User: What is the target, and where does the binder sit on it?

Model: The target is a bacterial DUF3052 domain-containing protein, or possibly one domain of it. The binder, a nanobody, covers a helical surface and the loops and strands beside it.

User: Here is the target sequence: MVGYSGTPLPKKLGIKPGHRVLLIDAPGTLAGDGVLGDHADDGAAEPYDVILLFCPDQAALHAGFPPAAARLAGNGGLWVCWPKKSSGVPTDLTENPIRDYGLARKLVDNKVCAVDATWSGLRFVYRLADR

And here is the starting nanobody: QVKLQESGGGLVQPGGSLRLSCASSVPISSLSTMGWYRQAPGKQRELVAGILSKHYAGYADSVKGRFTISRDDAKNTVFLQMNSLTTEDTAVYYCNAAQGGGGGVDRYWGQGTQVTVSS

Here is the predicted structure of the unmutated complex.
């Protein structure tokens, strides 16, 4: 099951028709055909309208966030996804430290949502002045 | 089941270098994220460096510019090159791997290798 609400997951994530979407280390259920629409592999350095970066821990956040931000379109959204406390999955990540991490790297958060039963997402965007 | 084994720790003088290795019992191409954490006496375990399957690497601020993480998928091994060591780098260093699945994520830890920086 992807997501809990009546709103389709792509709409919750701001994915629109024609958007280029990048998934970084996504779980198989979210990487499947038709779940999040088309998504690119790692072969092209193109700006992406929506990026989902799946971070089980601090190592993934620190490794993935800078290159993901560099590939994000100026008006795009970068979702940092981490395991929910309620999932029972151990992690050293929580929402506020993730927010602080992104702010220190010149992005700002503007939305939080449940991606599925395991993953929460925090959406980062470039500040208006930096677009 | 994923088994991780660290090696390369030891005693080193300030300003010196060490290279840690973390061997995996499974192809590391089947893992999503690998990294190094450390724990000094009396402190919480903290991130040192992480690396993704696409070789993107990231570092804690305290080691940036001095440490380099790398992976060799053919050898199923992740490395940590540590240069310009100081006494504050003294800790047990743990290798970690994460593997995301459909409904969850599994994390695996090595047993640790001691790094001691002392005159």
């Amino acid at each position: 099951m992807v997501g809990y609400s009546g709103t389709p997951l792509p709409k919750k994530l701001g994915i629109k028709p024609g958007h280029r979407v990048l998934l970084i280390d996504a779980p198989g259920t979210l990487a499947g055909d038709g779940v999040l629409g088309d998504h690119a592999d790692d072969g092209a350095a193109e700006p992406y309208d929506v990026i989902l970066l799946f971070c089980p821990d601090q190592a993934a956040l620190h490794a993935g966030f800078p290159p993901a931000a560099a590939r994000l379109a100026g008006n795009g959204g970068l979702w940092v996804c981490w395991p929910k406390k309620s999932s029972g999955v151990p992690t050293d990540l929580t929402e506020n430290p993730i927010r602080d991490y992104g702010l220190a790297r010149k992005l700002v958060d503007n939305k939080v949502c449940a991606v599925d039963a395991t993953w929460s997402g925090l959406r980062f965007v470039y500040r208006l002045a930096d677009r | 089941q994923v088994k991780l084994q660290e090696s390369g720790g030891g005693l080193v003088q300030p300003g010196g270098s060490l290279r840690l290795s973390c061997a995996s019992s499974v192809p590391i191409s089947s893992l999503s994220t690998m990294g190094w954490y450390r724990q000094a006496p009396g402190k919480q375990r903290e991130l040192v460096a992480g690396i993704l399957s696409k070789h993107y690497a990231g570092y804690a601020d305290s080691v940036k510019g001095r440490f380099t993480i790398s992976r060799d998928d053919a050898k199923n091994t992740v490395f940590l090159q540590m240069n310009s060591l100081t006494t504050e780098d003294t800790a047990v260093y743990y290798c970690n791997a994460a593997q995301g699945g459909g409904g969850g994520v599994d994390r695996y830890w090595g047993q640790g290798t001691q790094v001691t920086v002392s005159s």

How do they meet?

Model: Every structure and binding outcome here comes from a prediction model, with nothing measured. Numbering is sequential along each chain, with no antibody scheme.

The nanobody's T33, Y37, L47 and L52 lie against the target helix around A59 to A63, and its Y56 reaches target P67 and R71. CDR3 covers target P56 and V89. Salt bridges join binder R107 to target D57 and binder D61 to target R105. This design is the first incumbent, the best so far, against which a candidate is judged.

User: Would you expect I51M+S53A to loosen its hold on the target?

Model: No, the predicted hold is about the same, so the incumbent stays. Both CDR2 positions are peripheral: methionine only grazes target A63, as isoleucine does, and alanine gives up serine's faint touch on target D25. Nearby, binder T33 trades target A59 for P56 and D57, and binder L52 trades A63 for D25, with no apparent net benefit.

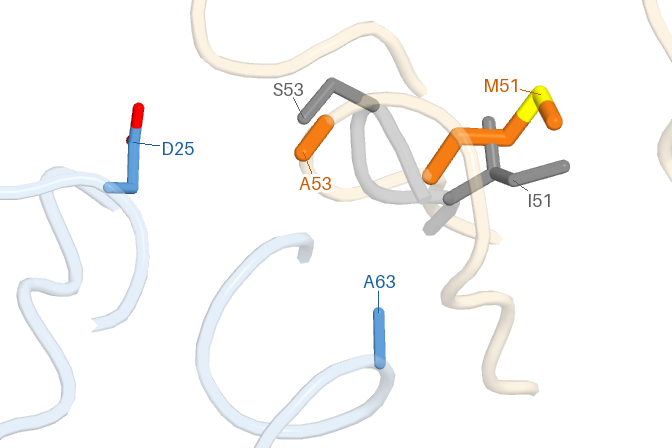
I51M+S53A near target D25 and A63, with old side chains gray, new ones orange and target residues blue. Throughout, dashed lines are the polar contacts of just the one model drawn; the discussion ignores those that don't recur across predictions.

User: Does S53T+A57P improve or worsen binding?

Model: It worsens predicted binding greatly, and the candidate is dropped. The contacts hardly explain why: CDR2 loses only light touches, from position 53 to target D25 and from 57 to target H62. Proline restricts the backbone and has no amide hydrogen to donate, which may disturb the loop, but its effect cannot be separated from the threonine's.

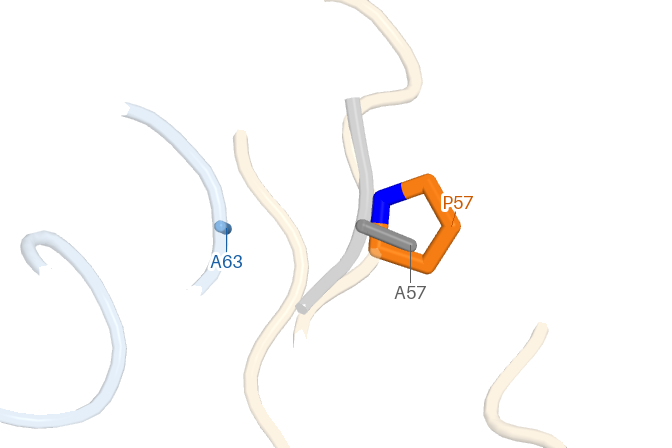
A57P beside target A63.

User: Does the G50D+G103S variant retain less affinity than the incumbent?

Model: Yes, far less is predicted, and no reliable bound arrangement emerges. In the incumbent, G50 of CDR2 lies close to target A59 and A63, while the backbone of G103 in CDR3 hydrogen-bonds to target T118. Aspartate may force bulk and charge against those alanines, and serine may restrict the loop. Either could be responsible.

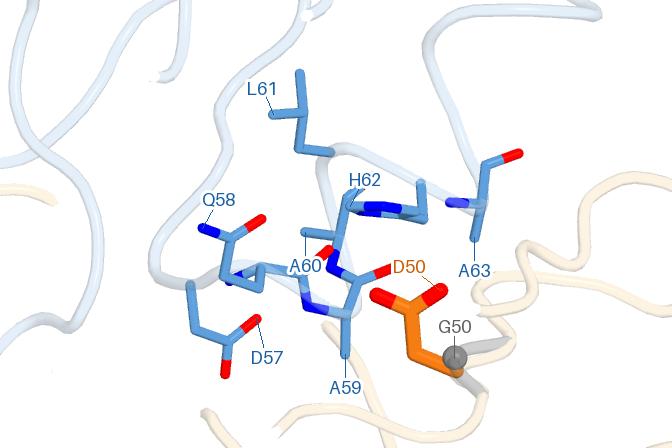
G50D laid onto the incumbent's pose, facing target D57 to A63.

User: How does S32Q+G58I affect the thermodynamic favourability of binding?

Model: It falls sharply in the prediction, with no dependable placement of the nanobody. The incumbent's S32, in CDR1, skims target D25, and its G58, in CDR2, skims target H62 and A63. A branched isoleucine may not fit where glycine approaches the helix, though the longer glutamine could also contribute.

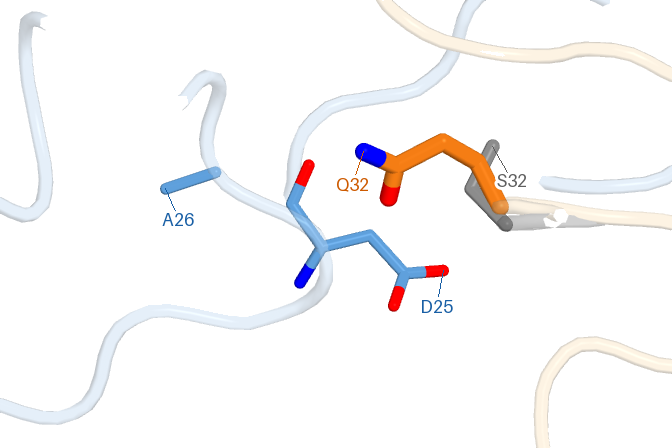
S32Q laid onto the incumbent's pose, near target D25 and A26.

User: Should S32N+Y59G be considered a gain-of-binding variant?

Model: Yes, it gains predicted binding and becomes the incumbent. The contacts leave the gain unexplained, since binder position 32 still only brushes target D25, and binder 59 only brushes target H62. Asparagine offers an amide suited to an acidic neighbour, and glycine removes a large ring that makes little contact, but neither can be credited alone.

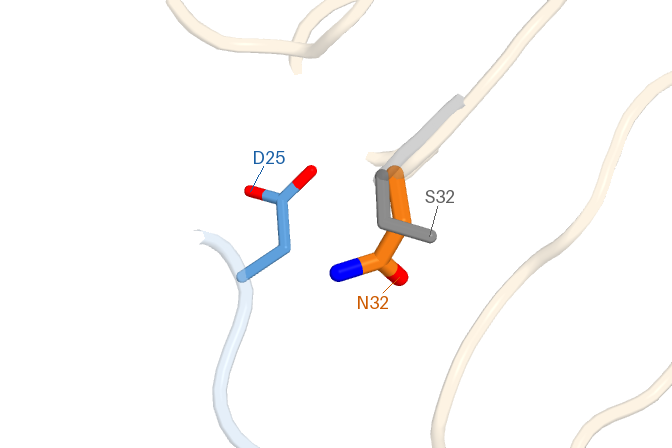
S32N beside target D25.

User: Would you expect G58M+N96R to loosen the hold?

Model: Yes, the predicted hold is much looser, and the model cannot settle on a complex. Binder N96, in CDR3, lightly touches target D57. Arginine there might seem a natural partner for the acid, but it needs much more room. Methionine also adds bulk at binder 58, next to target H62 and A63, so crowding is plausible at either spot.

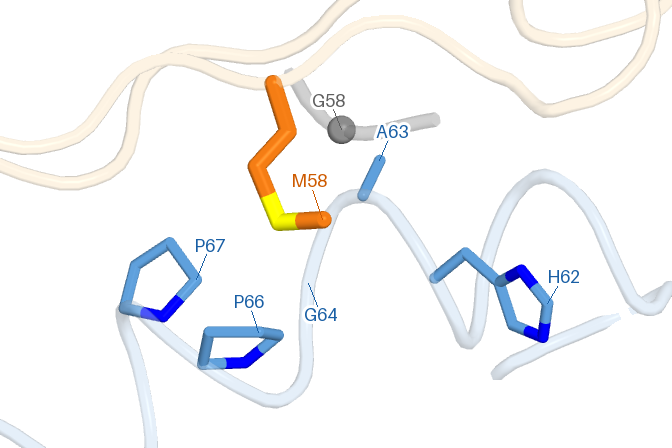
G58M beside target H62, A63, G64, P66 and P67.

User: Can you tell me whether G50T+I51V improves or worsens binding?

Model: It is predicted to worsen it severely, leaving no trustworthy docking. Valine only trims a binder side chain that scarcely reaches target A63. Threonine adds a branched group where glycine faces target A59 and A63. With the aspartate candidate in mind, I suspect a lack of space at binder 50 more than charge alone.

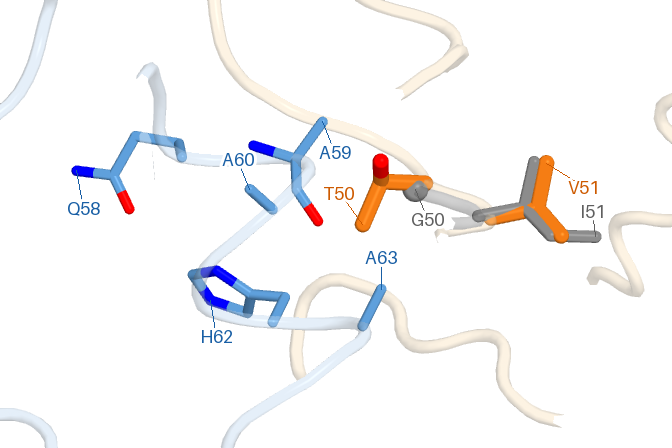
G50T+I51V laid onto the incumbent's pose, against target Q58, A59, A60, H62 and A63.

User: Does A98N+R107K retain less affinity than the incumbent?

Model: No, it is predicted to hold more, and it takes over as incumbent. In CDR3, N98 keeps alanine's contact with target P56 and adds a hydrogen bond to target D57. K107 preserves arginine's salt bridge to D57 and now rests against target P90. Elsewhere, binder N32 settles onto target D25 with a hydrogen bond, while binder L52 leaves target A60. Better pairing with the two aspartates probably helps, although the mutations share the credit.

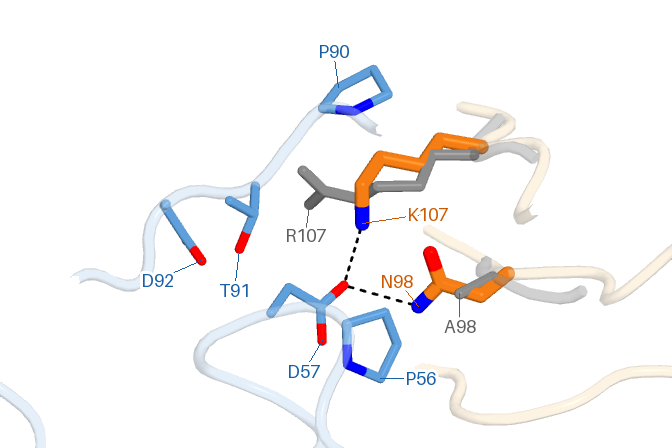
A98N+R107K among target P56, D57, P90, T91 and D92.

User: What happens to the favourability of binding with L52Y+Y56G?

Model: The computed favourability drops steeply, so the incumbent stands. Binder L52 lies against target D25, and tyrosine there spreads further, over I24, L53, A60, A63 and G64, and hydrogen-bonds to the F54 backbone.

But glycine at binder 56 removes the ring covering target I24, G64 and P67. Binder T33 also loses target A59, and the backbone hydrogen bond between binder A57 and target A63 disappears. The new contacts seemingly cannot replace the old ones.

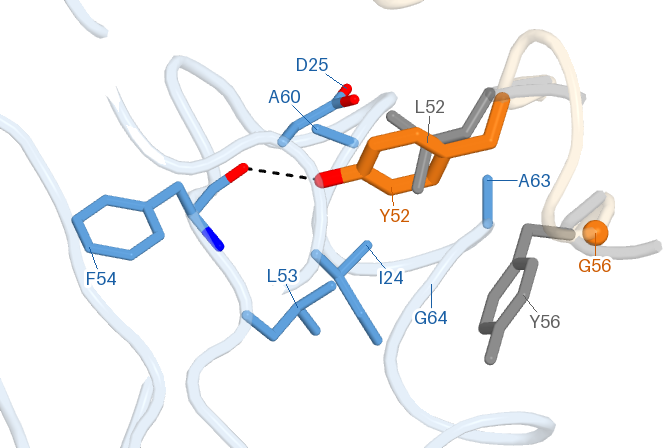
L52Y+Y56G with target I24, D25, L53, F54, A60, A63 and G64.

User: Should T33L+A57F count as a gain-of-binding variant?

Model: No, it loses heavily in predicted binding, and no convincing complex forms. The incumbent's T33, in CDR1, fits against target A59 and A60, and its A57 bonds backbone to backbone with target A63. Both mutations enlarge residues already close to the helix, so they may push the surfaces apart.

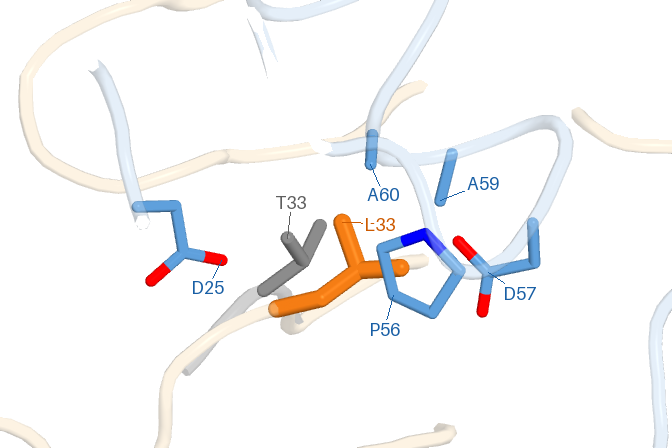
T33L laid onto the incumbent's pose, near target D25, P56, D57, A59 and A60.

User: Would you expect G50T+H55Y to loosen the hold?

Model: Yes, the prediction is a far weaker hold, with the nanobody's position uncertain. Binder H55, in CDR2, only just reaches target P67, and tyrosine's own effect is unknown. G50T has now fared badly with different partners, which strengthens the inference that target A59 and A63 leave little room there.

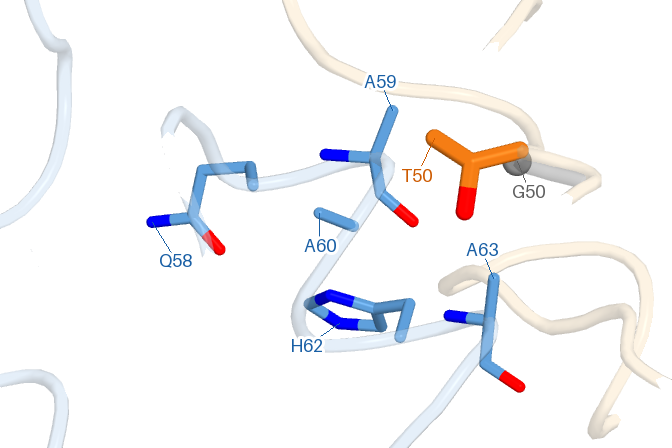
G50T laid onto the incumbent's pose, facing target Q58, A59, A60, H62 and A63.

User: Can you tell me whether G58S+N98L improves or worsens binding to the target?

Model: It worsens predicted binding by a wide margin, so it is set aside. Leucine at binder 98 lies against target P56 and D57 but cannot supply asparagine's hydrogen bond. Serine at binder 58 presses on target A63, which glycine only skims. Binder L52 regains target A60, but N32 loses target D25 and Y37 loses its bond to the target A59 backbone. Crowding and lost polar pairing may both matter.

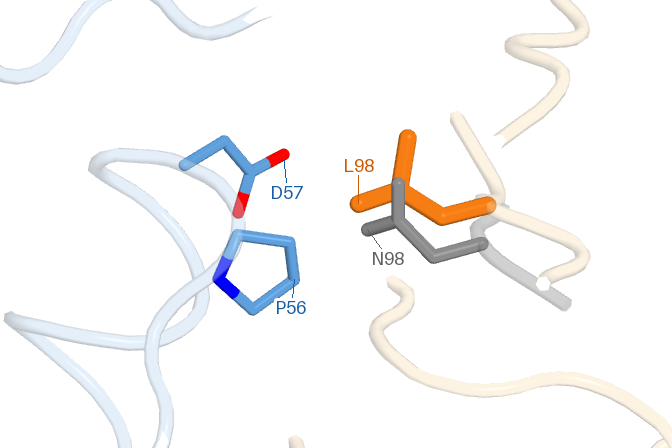
N98L beside target P56 and D57.

User: Does Y56V+G59S retain less affinity than the incumbent?

Model: Yes, its expected affinity is far lower. Valine at binder 56 only grazes target A63, G64 and P67, whereas tyrosine covers I24, G64 and P67. Serine, like glycine, hardly meets target H62. Binder N96 gains a hydrogen bond to target D57, but binder A57 again loses its backbone bond to A63. Both candidates that shrink Y56 lose that bond, suggesting that the ring helps seat CDR2.

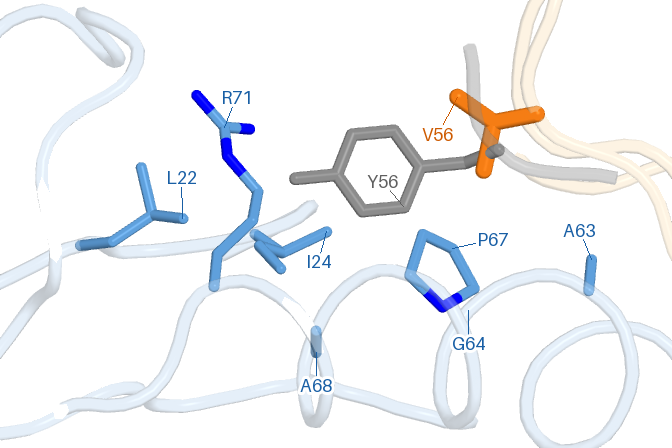
Y56V with target L22, I24, A63, G64, P67, A68 and R71.

User: How is the favourability of binding affected by N98Y?

Model: It goes down in the prediction, and N98 stays. Tyrosine keeps target P56 and a hydrogen bond to D57, and extends to A59 and A60, bonding to the A60 backbone. However, the nanobody shifts. Its T33 leaves target A59 and A60 for A63, its L47 loses Q58 and gains A63, and its L52 reaches I24. This lone mutation suggests that the ring makes its contacts by displacing a better fit.

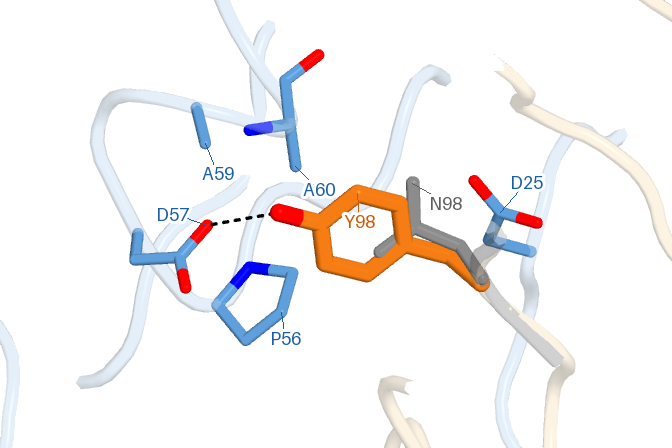
N98Y with the incumbent laid onto the new pose, near target D25, P56, D57, A59 and A60.

User: Should G100I be considered a gain-of-binding variant?

Model: Yes, predicted binding rises, making this the incumbent. Glycine at this CDR3 position has no lasting contact, while isoleucine nestles against target D25, P27, P56 and W119. Binder N96 also gains a hydrogen bond to target D57, and K107 one to the target P90 backbone. The gain belongs to this single mutation, probably because it covers nonpolar proline and tryptophan surfaces and steadies the loop.

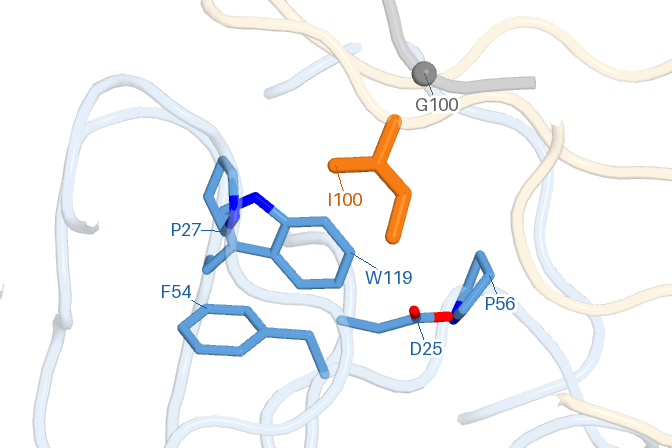
G100I among target D25, P27, F54, P56 and W119.

User: Would you expect A57W+G104S to loosen the hold?

Model: Yes, drastically in the prediction, which offers no credible binding mode. Tryptophan puts a large ring where the binder's backbone bonds to target A63, and serine replaces a flexible CDR3 glycine near target V89 and T118. The proline, phenylalanine and tryptophan candidates at binder 57 all fare badly, which points to alanine suiting it, though each carries another mutation.

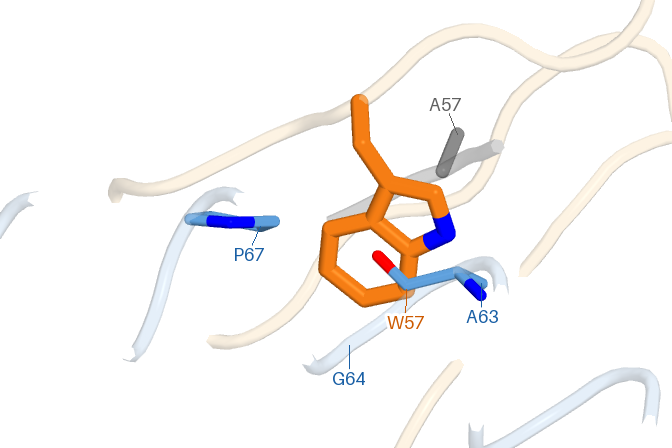
A57W beside target A63, G64 and P67.

User: Can you tell me whether G101L+G102R improves or worsens binding?

Model: Neither; it looks neutral in the prediction, and the incumbent stays. Leucine at binder 101 only brushes target P27, as glycine does. Arginine at 102 turns a faint touch on target T29 into closer contact and a backbone hydrogen bond. This part of CDR3 may be exposed enough to accept large side chains without profiting from them.

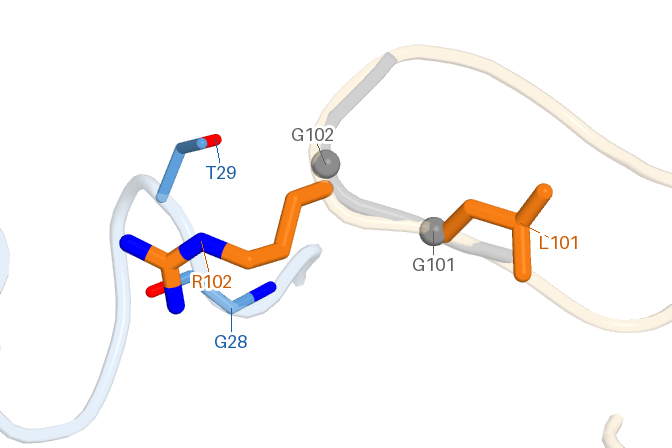
G101L+G102R near target G28 and T29.

User: Which design is best overall?

Model: The one carrying S32N+Y59G+A98N+G100I+R107K. It is predicted to bind far better than the start, with a confidently modelled interface.

Its sequence is: QVKLQESGGGLVQPGGSLRLSCASSVPISSLNTMGWYRQAPGKQRELVAGILSKHYAGGADSVKGRFTISRDDAKNTVFLQMNSLTTEDTAVYYCNANQIGGGGVDKYWGQGTQVTVSS

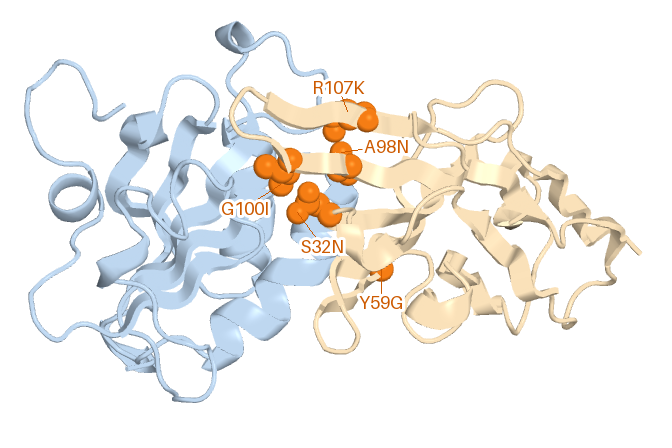
The final complex, with the target pale blue, the binder pale orange and side chains that differ from the start as orange spheres.

User: What does this target want from a binder?

Model: The predictions favor a close fit along the target helix at A59 to A63, made by binder T33, L47, L52 and Y37, which also bonds to target D92. Small residues seem to suit binder 50, 57 and 58, and an aromatic ring suits 56, where tyrosine covers target P67 and bonds to R71. Those preferences are inferred from paired mutations.

They also favor polar partners for the target's acids, with binder N32 at D25 and binder N96, N98 and K107 at D57, while binder D61 pairs with target R105. Branched nonpolar side chains, binder I100 and V105, cover target P56 and W119, and the isoleucine is the one gain isolated to a single mutation.

The changes to avoid are crowding the helix, shrinking Y56, and putting a bulky residue at binder 98, even when it adds contacts.